The target is a thioesterase family protein from Propionibacteriaceae.

Target sequence: MAPFRAHNDMVWDGEVVRCATMAHHANLGGGIHGGVLAAMLDAVMGGNVILGLPADKMAVTSSMTVNYLRAGRIGDTLVASAVVRKLGRSLAYADGTVTVEGSDDPVATATGVFAIIRRPTPDPLVRF

Starting minibinder sequence: MTIEEYEEEIEFYIGIYEYNVRRAKRTGDPRYAKIARRARRQIEGLREEFEKYKEALERAEAEQ

In silico complex, binder last:
């Protein structure tokens, strides 16, 4: 099955997001691009929030703050995990961490706020 | 959200469900069974929401 709708070699298994990093994930200095880390964190936090919601609800990222703590190396498999801190009526709060597989030392961390909204229905006056 | 997006989301959770059922059987770890149950609830709920969506779409198109 395709991963969490991401086509950047990221796979969510219902708990964590993994990325086996390759050359196209590199920044100019040869380390892992910060955008890759941010995408993994957004995916793992959002996925864990959504899995905790009723199916008539969905979540969209409202804000996310990322701290880049250590350089990753191409060839590492990165693992992102999340803790849902609060699942409120209109907002959810989660923390995320990226590590290299086999290590507990964080490469990046994040906090995220997610807006909880009702799934849209078709309306004759509103079309896309 | 389109019909295709509903179908893709349901297929995604079916994959999560099946993967974690296999992990639970292989490892005996109840954590994976819990993930599979959450995925199953999403599949069931999304199928219900999808039917509602299809009915609403038919009404909107009939009013054109």
């Amino acid at each position: 099955m395709a991963p969490f709708r991401a086509h950047n070699d990221m796979v969510w298994d219902g708990e964590v997001v993994r990325c086996a990093t390759m050359a196209h994930h590199a920044n100019l200095g040869g380390g892992i691009h910060g955008g890759v880390l941010a995408a993994m964190l957004d995916a793992v936090m959002g996925g864990n929030v959504i899995l905790g919601l009723p199916a008539d609800k969905m979540a969209v990222t409202s804000s996310m703050t990322v701290n880049y703590l250590r350089a990753g190396r191409i060839g590492d498999t990165l693992v992102a995990s999340a803790v849902v801190r609060k699942l409120g009526r209109s907002l959810a709060y989660a923390d995320g961490t990226v590590t290299v597989e086999g290590s507990d030392d964080p490469v990046a961390t994040a906090t995220g706020v997610f807006a909880i909204i009702r799934r849209p229905t078709p309306d004759p006056l509103v079309r896309f | 959200m389109t019909i295709e997006e509903y179908e893709e989301e349901i297929e995604f959770y079916i994959g999560i469900y099946e993967y974690n059922v296999r992990r639970a059987k292989r490892t005996g770890d109840p954590r994976y069974a819990k993930i599979a149950r959450r995925a199953r609830r999403q599949i069931e709920g999304l199928r219900e929401e999808f039917e509602k969506y299809k009915e609403a779409l038919e009404r909107a198109e009939a009013e054109q």

All structures and binding effects described here are computed predictions, not measurements.

## Mutant 1

Q: On the binder's second helix, Arg38 rests against target Leu51, and Glu49 against target Ala55 and the like-charged Asp56. Is the R38F, E49L mutant predicted to bind more tightly than the starting design?

A: No; predicted binding is far weaker. No reliable bound arrangement emerges, so contacts cannot explain the loss. The starting sequence remains our working design.

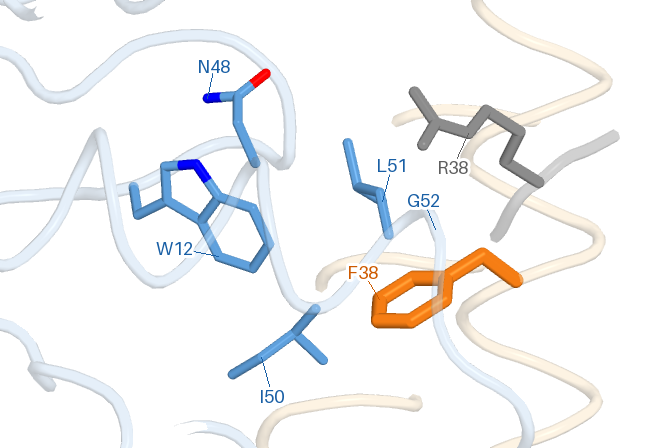
R38F beside target Trp12, Ile50 and Leu51, with the old side chain gray, the new one orange and target residues blue. These views use one predicted model apiece and draw its polar contacts as dashes; some don't hold up in repeat predictions, and the text doesn't count them.

## Mutant 2

Q: Binder Arg31 forms a salt bridge with target Glu15, Ala39 grazes target Leu51, and Leu57 lies against target Pro122. How do R31K, A39S and L57H affect the bound state?

A: The modelled bound state is about as stable, and the swaps are dropped. Lys31 keeps the bridge and Ser39 the light contact. His57 leaves Pro122, suggesting that contact is dispensable.

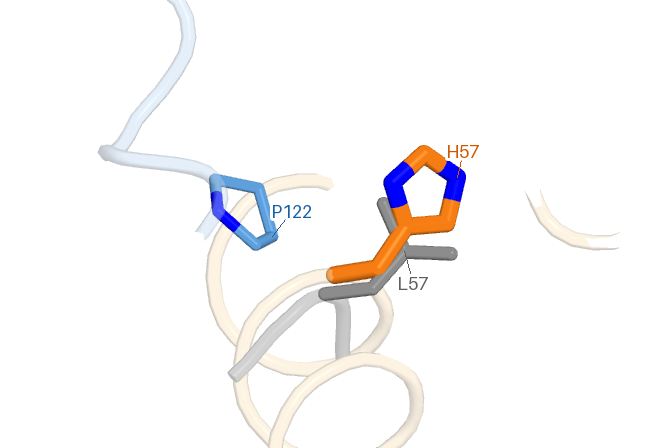
L57H beside target Pro122.

## Mutant 3

Q: Gly15, on the binder's first helix, has no lasting partner, while Arg31 pairs with target Glu15. What do G15Y and R31K do to binding strength?

A: Predicted strength increases, and this becomes the working design. Tyr15 brushes target Val11 and Trp12, and binder Arg23 joins Lys31 in pairing with Glu15. Since R31K was in the previous, neutral mutant, the new ring is the likelier contributor, though it is not tested alone.

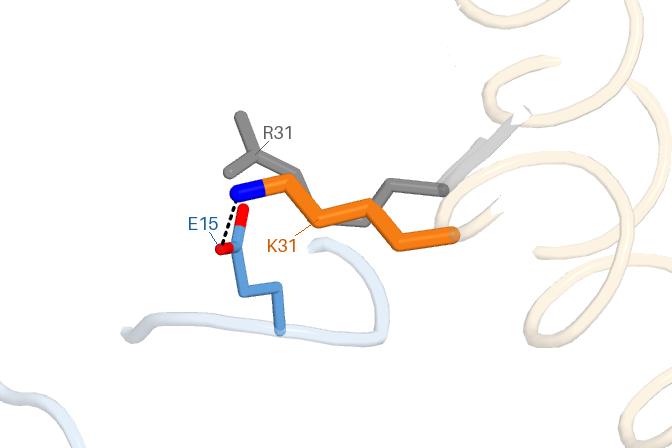
R31K beside target Glu15.

## Mutant 4

Q: Binder Glu9 forms a salt bridge with target Arg119, Glu49 touches target Asp56, and Tyr53 meets target Pro122. Do E9L, E49N and Y53M improve binding?

A: No, the prediction is roughly neutral, and none is kept. Leu9 only skims Arg119 and Asn49 disengages, while Met53 spans target Pro122 and Pro124. Added nonpolar contact may offset the lost bridge.

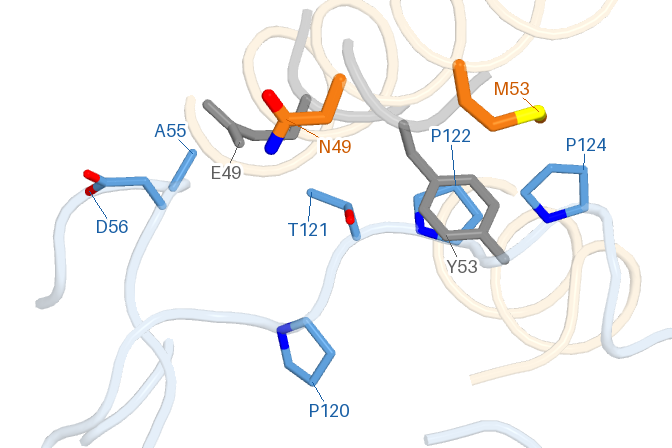
Y53M and E49N near target Asp56, Pro122 and Pro124.

## Mutant 5

Q: Binder Ala39 lightly touches target Leu51, and Leu57 contacts target Pro122. Are A39F and L57K together enhancing, neutral or detrimental for affinity?

A: Detrimental, as computed, so both are discarded. Phe39 reaches target Trp12, Gly14 and Leu51, and Lys57 stays on Pro122. However, binder Ile16 loses target Asp13 and Gly14, so the ring may be crowding a neighbour out.

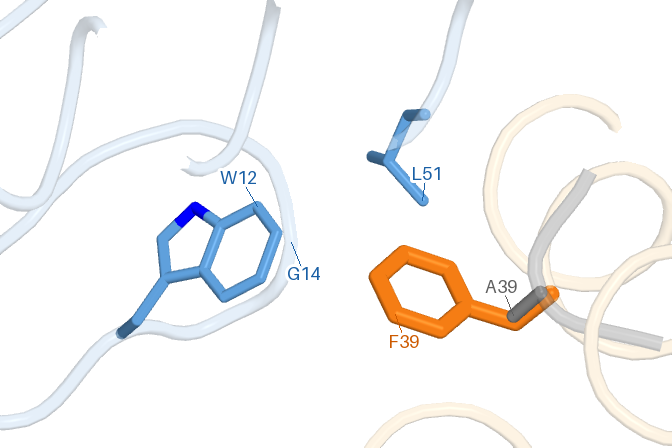
A39F among target Trp12, Gly14 and Leu51.

## Mutant 6

Q: Binder Glu9 pairs with target Arg119, and Ala56 sits against target Pro122. True or false: the E9R, A56Y mutant and the working design bind about equally?

A: False; the mutant is predicted to bind worse and is set aside. Tyr56 adds contact with target Pro124, but Arg9 puts a positive charge near Arg119. Repulsion plausibly outweighs the extra packing.

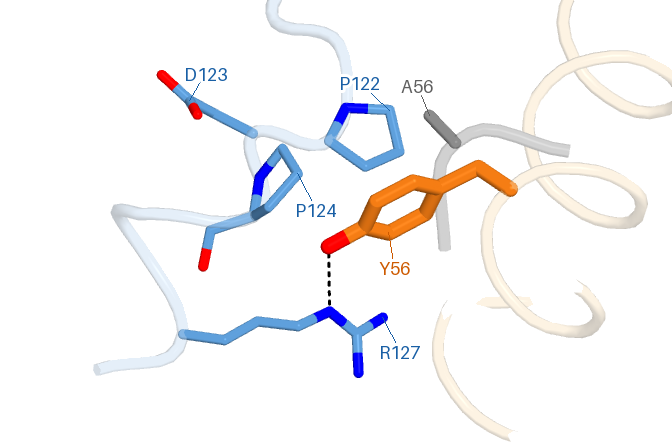
A56Y near target Pro122 and Pro124.

## Mutant 7

Q: Binder Ile35 covers target Gly14 and Glu15, while Glu9 bridges to target Arg119. Does the E9Y, I35W mutant bind more tightly than the working design?

A: No; computed binding is much weaker, and neither swap stays. The rings may be too bulky, but without a dependable model of the complex, that remains a guess.

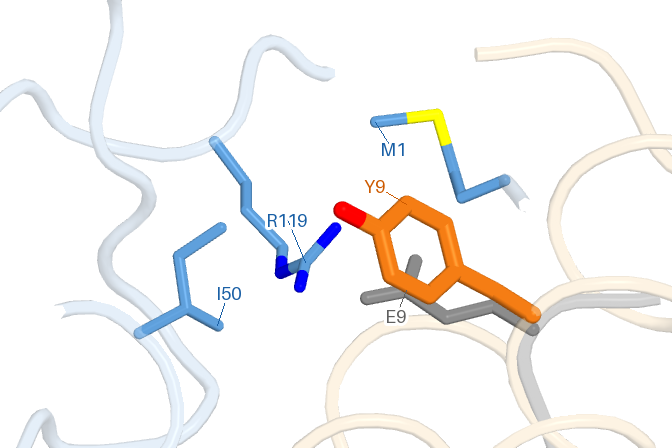
E9Y, overlaid on the earlier design's pose, near target Met1, Ile50 and Arg119.

## Mutant 8

Q: Binder Arg23 pairs with target Asp13 and Glu15, and Glu49 touches target Asp56. How would you characterise the impact of R23Y and E49K on the bound state?

A: It is greatly destabilised in the prediction, and we keep neither swap. Tyrosine cannot make arginine's salt bridges, but the binder's placement is too uncertain to identify a cause.

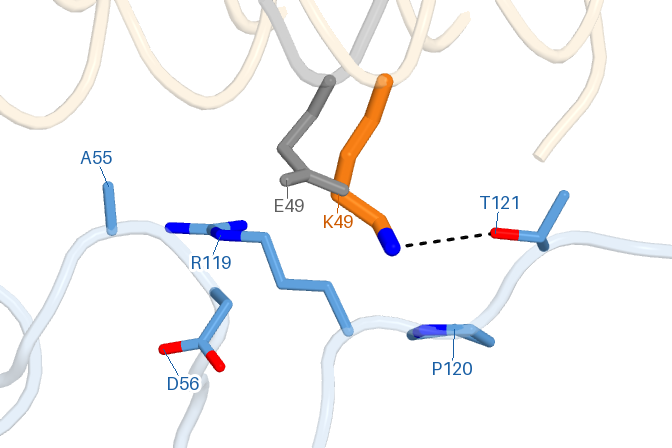
E49K near target Ala55, Asp56 and Arg119.

## Mutant 9

Q: Binder Glu8 grazes target Met1, and the terminal Gln64 hydrogen-bonds to target Arg127. What is the impact of E8Q and Q64I on binding strength?

A: Predicted strength is essentially unaffected, so the working design stands. Gln8 still grazes Met1, while Ile64 has no stable partner. A hydrogen bond at a presumably mobile chain end seems worth little.

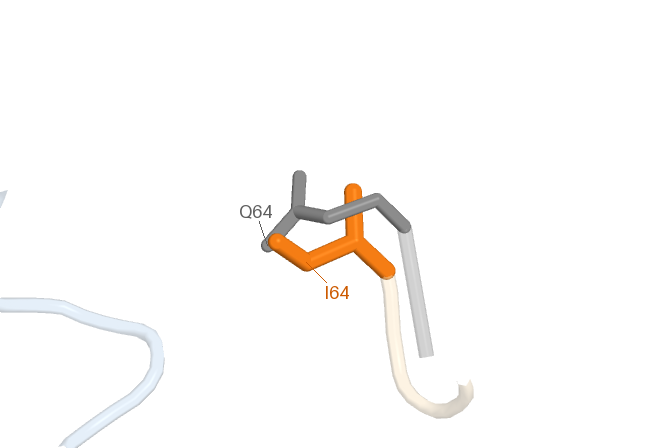
Q64I, with the old binder overlaid on the new pose and no target residue near enough to draw.

## Mutant 10

Q: Binder Tyr15 brushes target Val11 and Trp12, and Leu46 leans on target Arg119. Do Y15F and L46D improve binding?

A: No, they are computed to be about neutral and are not adopted. Phe15 still brushes Trp12, and Asp46 gains a salt bridge to Arg119. The binder shifts, making some contacts and breaking others, which may cancel out.

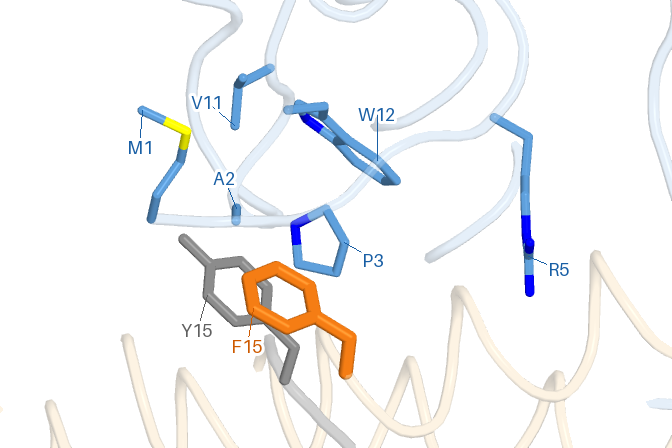
Y15F near target Val11 and Trp12.

## Mutant 11

Q: Binder Phe12 lies against target Arg5 and Trp12, and Lys31 pairs with target Glu15. How would you classify F12G with K31R: enhancing, neutral or detrimental?

A: Neutral for predicted affinity, leaving the working design unchanged. Arg31 keeps the bridge, while Gly12 merely skims target Phe4. Apparently position 12 can do without a ring.

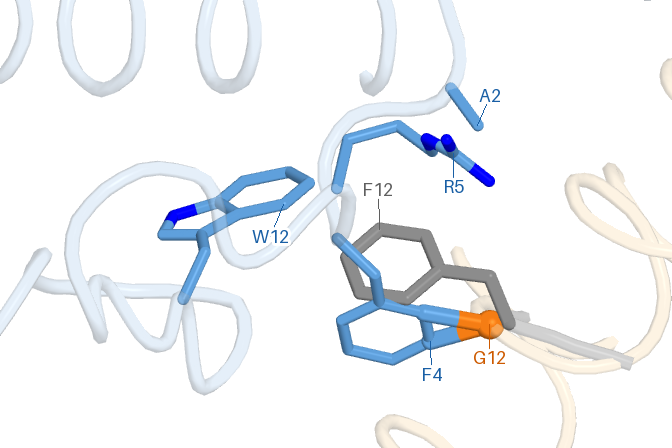
F12G near target Phe4, Arg5 and Trp12.

## Mutant 12

Q: Binder Tyr13 and Arg38 touch target Leu51, and Ile16 spans target Trp12, Asp13 and Gly14. True or false: the Y13F, I16V, R38K mutant binds about as well as the working design?

A: False; it is predicted to bind better, and all three swaps carry forward. Phe13 contacts target Ile50 as well as Leu51, Val16 retains Trp12 and Asp13, and Lys38 stays on Leu51. Removing the hydroxyl may suit this greasy patch, though no swap is isolated.

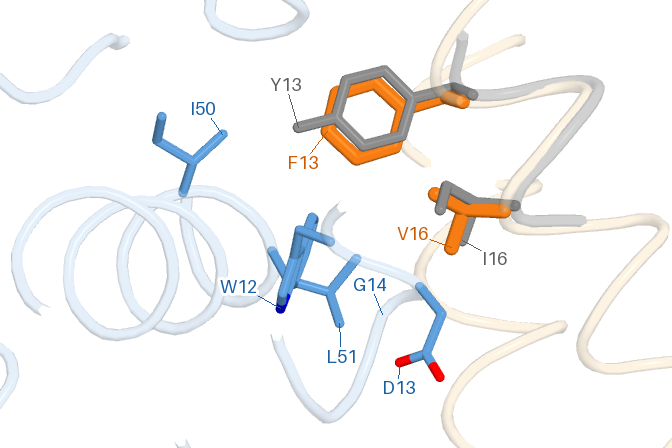
I16V and Y13F near target Trp12, Asp13, Ile50 and Leu51.

## Mutant 13

Q: Binder Gly45 and Gln64 make glancing contact with target Ala55 and Arg127, respectively. Does the G45Y, Q64E mutant bind more tightly than the working design?

A: No; modelled binding is far weaker, and both are dropped. Glu64 is disengaged, while Tyr45 presses on target Ala55, Asp56 and Arg119. Binder Gln42 loses its hydrogen bonds to the backbone of target Ile50 and Leu53, suggesting that the added bulk unseats the helix.

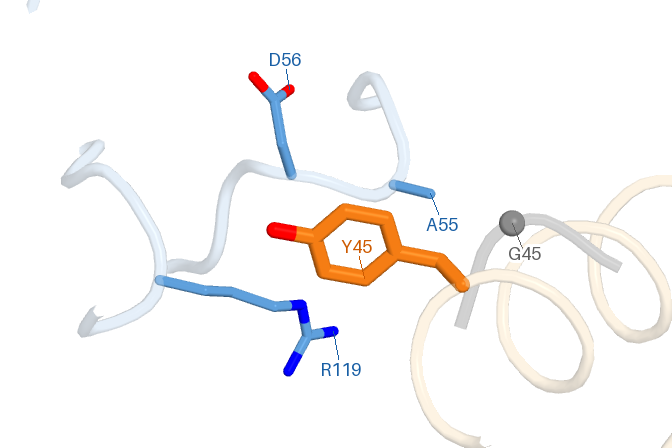
G45Y beside target Ala55, Asp56 and Arg119.

## Mutant 14

Q: Binder Glu9 pairs with target Arg119, and Ile35 rests on target Gly14 and Glu15. What happens to the bound state with E9D and I35V?

A: It is predicted to be strongly destabilised, so neither is kept. Asp9 preserves the bridge, but Val35 loses Glu15, and binder Arg23 parts from target Asp13 and Glu15. Shortening residue 35 may loosen this region, although Asp9 could share the blame.

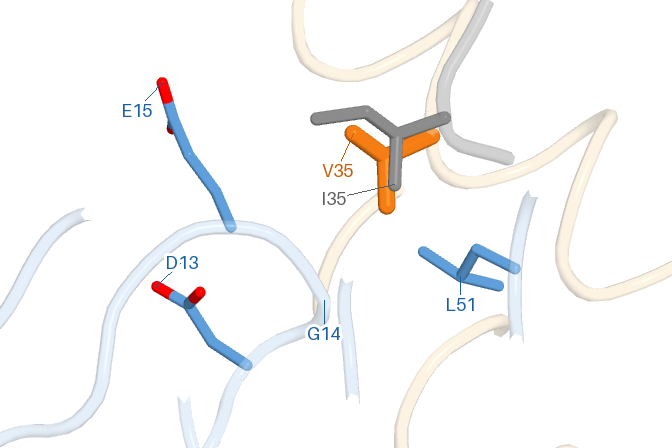
I35V near target Gly14, Glu15 and Leu51.

## Mutant 15

Q: Binder Phe13 meets target Ile50 and Leu51, Glu49 target Asp56, and Leu57 target Pro122. How do F13W, E49H and L57V change binding strength?

A: Computed strength decreases, and the working design stays. Trp13 adds target Phe4 and Trp12, His49 moves to target Thr121, and Val57 to target Pro124. Binder Ala56 also leaves Pro122, but these contacts offer no clear explanation.

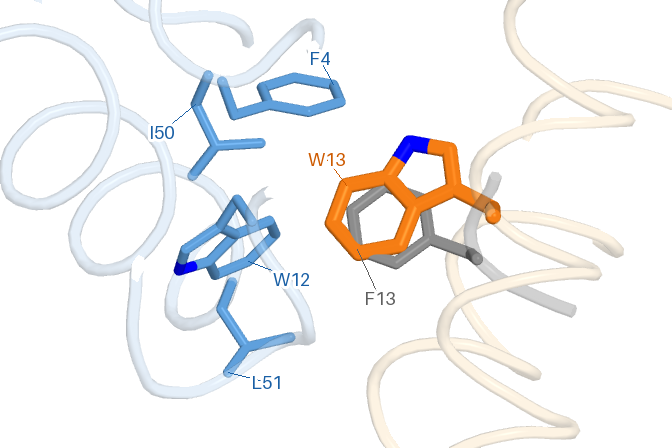
F13W among target Phe4, Trp12, Ile50 and Leu51.

## Mutant 16

Q: Binder Phe12 contacts target Trp12, and Tyr53 target Pro122. Do F12M and Y53F improve binding?

A: Yes, in the prediction, and both enter the working design. Each keeps its partner, while binder Met1, Phe13 and Val16 gain target Met58, Trp12 and Gly14, respectively. Flexible methionine may let the first helix settle, and phenylalanine may better match the nonpolar proline; their shares cannot be separated.

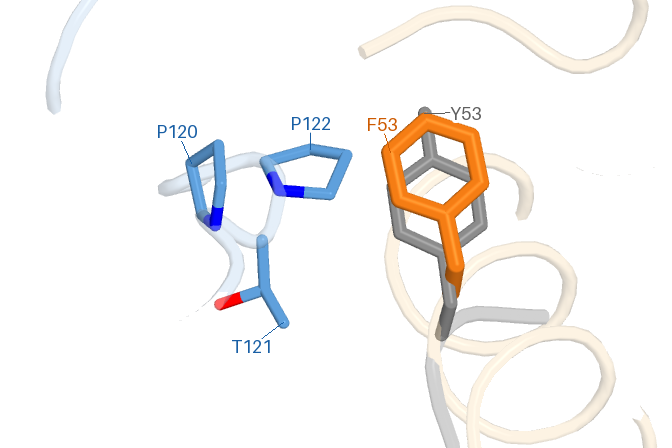
Y53F beside target Pro120, Thr121 and Pro122.

## Mutant 17

Q: Binder Lys38 lies on target Leu51, Gly45 skims target Ala55, and Glu49 touches target Asp56. Is the combination of K38Q, G45N and E49N enhancing, neutral or detrimental?

A: Severely detrimental to predicted affinity, and it is discarded. Gln38 and Asn45 hydrogen-bond to the backbone of Leu51 and Ala55, respectively, but Asn49 disengages, and binder Met1 and Tyr6 lose target Met58 and Arg119. As with G45Y, a side chain at 45 may disturb the fit.

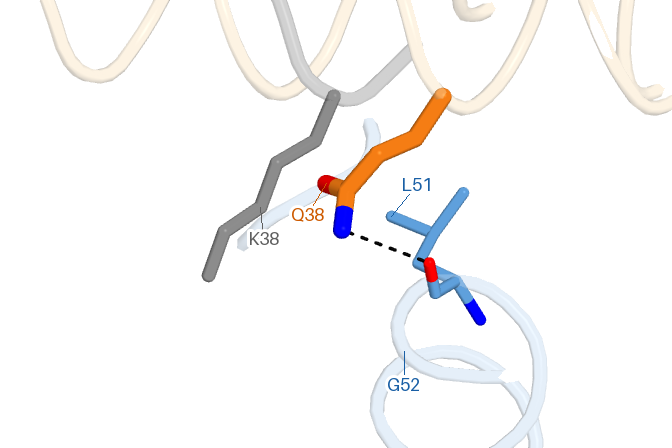
K38Q beside target Leu51 and Gly52.

## Mutant 18

Q: Binder Tyr32 just reaches target Glu15, and Glu55 has no regular partner. True or false: the Y32H, E55A mutant and the working design bind about equally?

A: True, as predicted, and the swaps are not retained. Neither new residue holds a target contact. Binder Arg23 loses its salt bridges but also escapes the positive charge of target Arg18, perhaps an even trade.

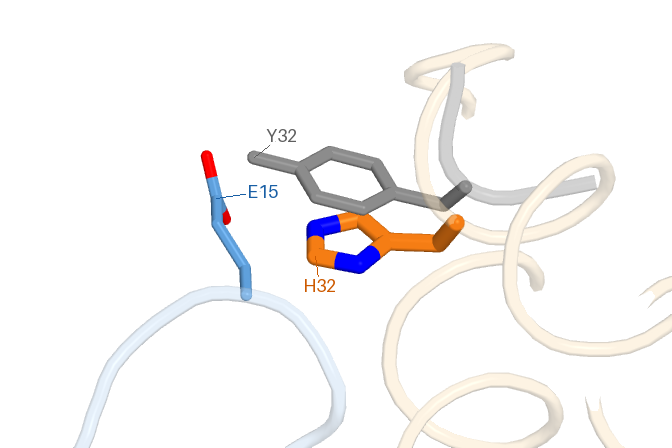
Y32H beside target Glu15.

## What the target wants

The best design is mutant 16, carrying F12M, Y13F, G15Y, I16V, R31K, R38K and Y53F. It is predicted to bind far better than the start, with a confidently modelled interface.

Final sequence: MTIEEYEEEIEMFIYVYEYNVRRAKRTGDPKYAKIARKARRQIEGLREEFEKFKEALERAEAEQ

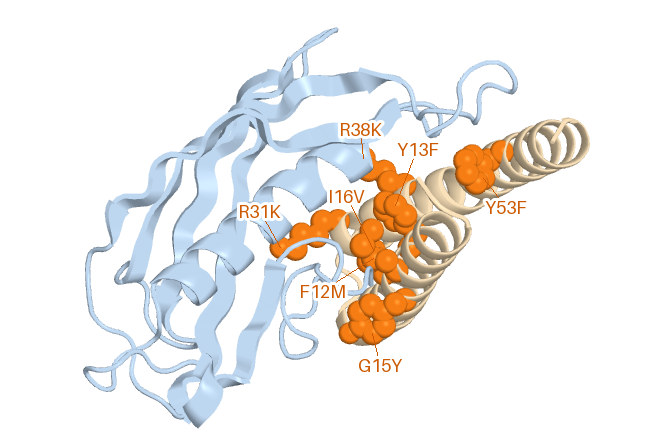
The final complex, with the target pale blue, the binder pale orange and side chains that differ from the start as orange spheres.

The predictions favor a largely nonpolar face on the binder's first helix: Phe13 against target Trp12, Ile50 and Leu51, supported by Met12, Val16 and an aromatic ring at 15. Beside it, binder Asn20 hydrogen-bonds to the backbone of target Asp13, while Arg23 and a positive residue at 31 complement the target's acidic Asp13 and Glu15 patch.

On the second helix, they favor Ile35 over target Gly14, lysine or arginine at 38 along target Leu51, and Gln42 bonded to the backbone of target Ile50 and Leu53. Nonpolar binder residues at 53, 56, 57 and 60 cover target Pro122 and Pro124.

They disfavor replacing binder Gly45, resizing Ile35, adding bulk at 39, or placing a positive charge at 9 opposite target Arg119. Each warning is an inference from swaps made in combination.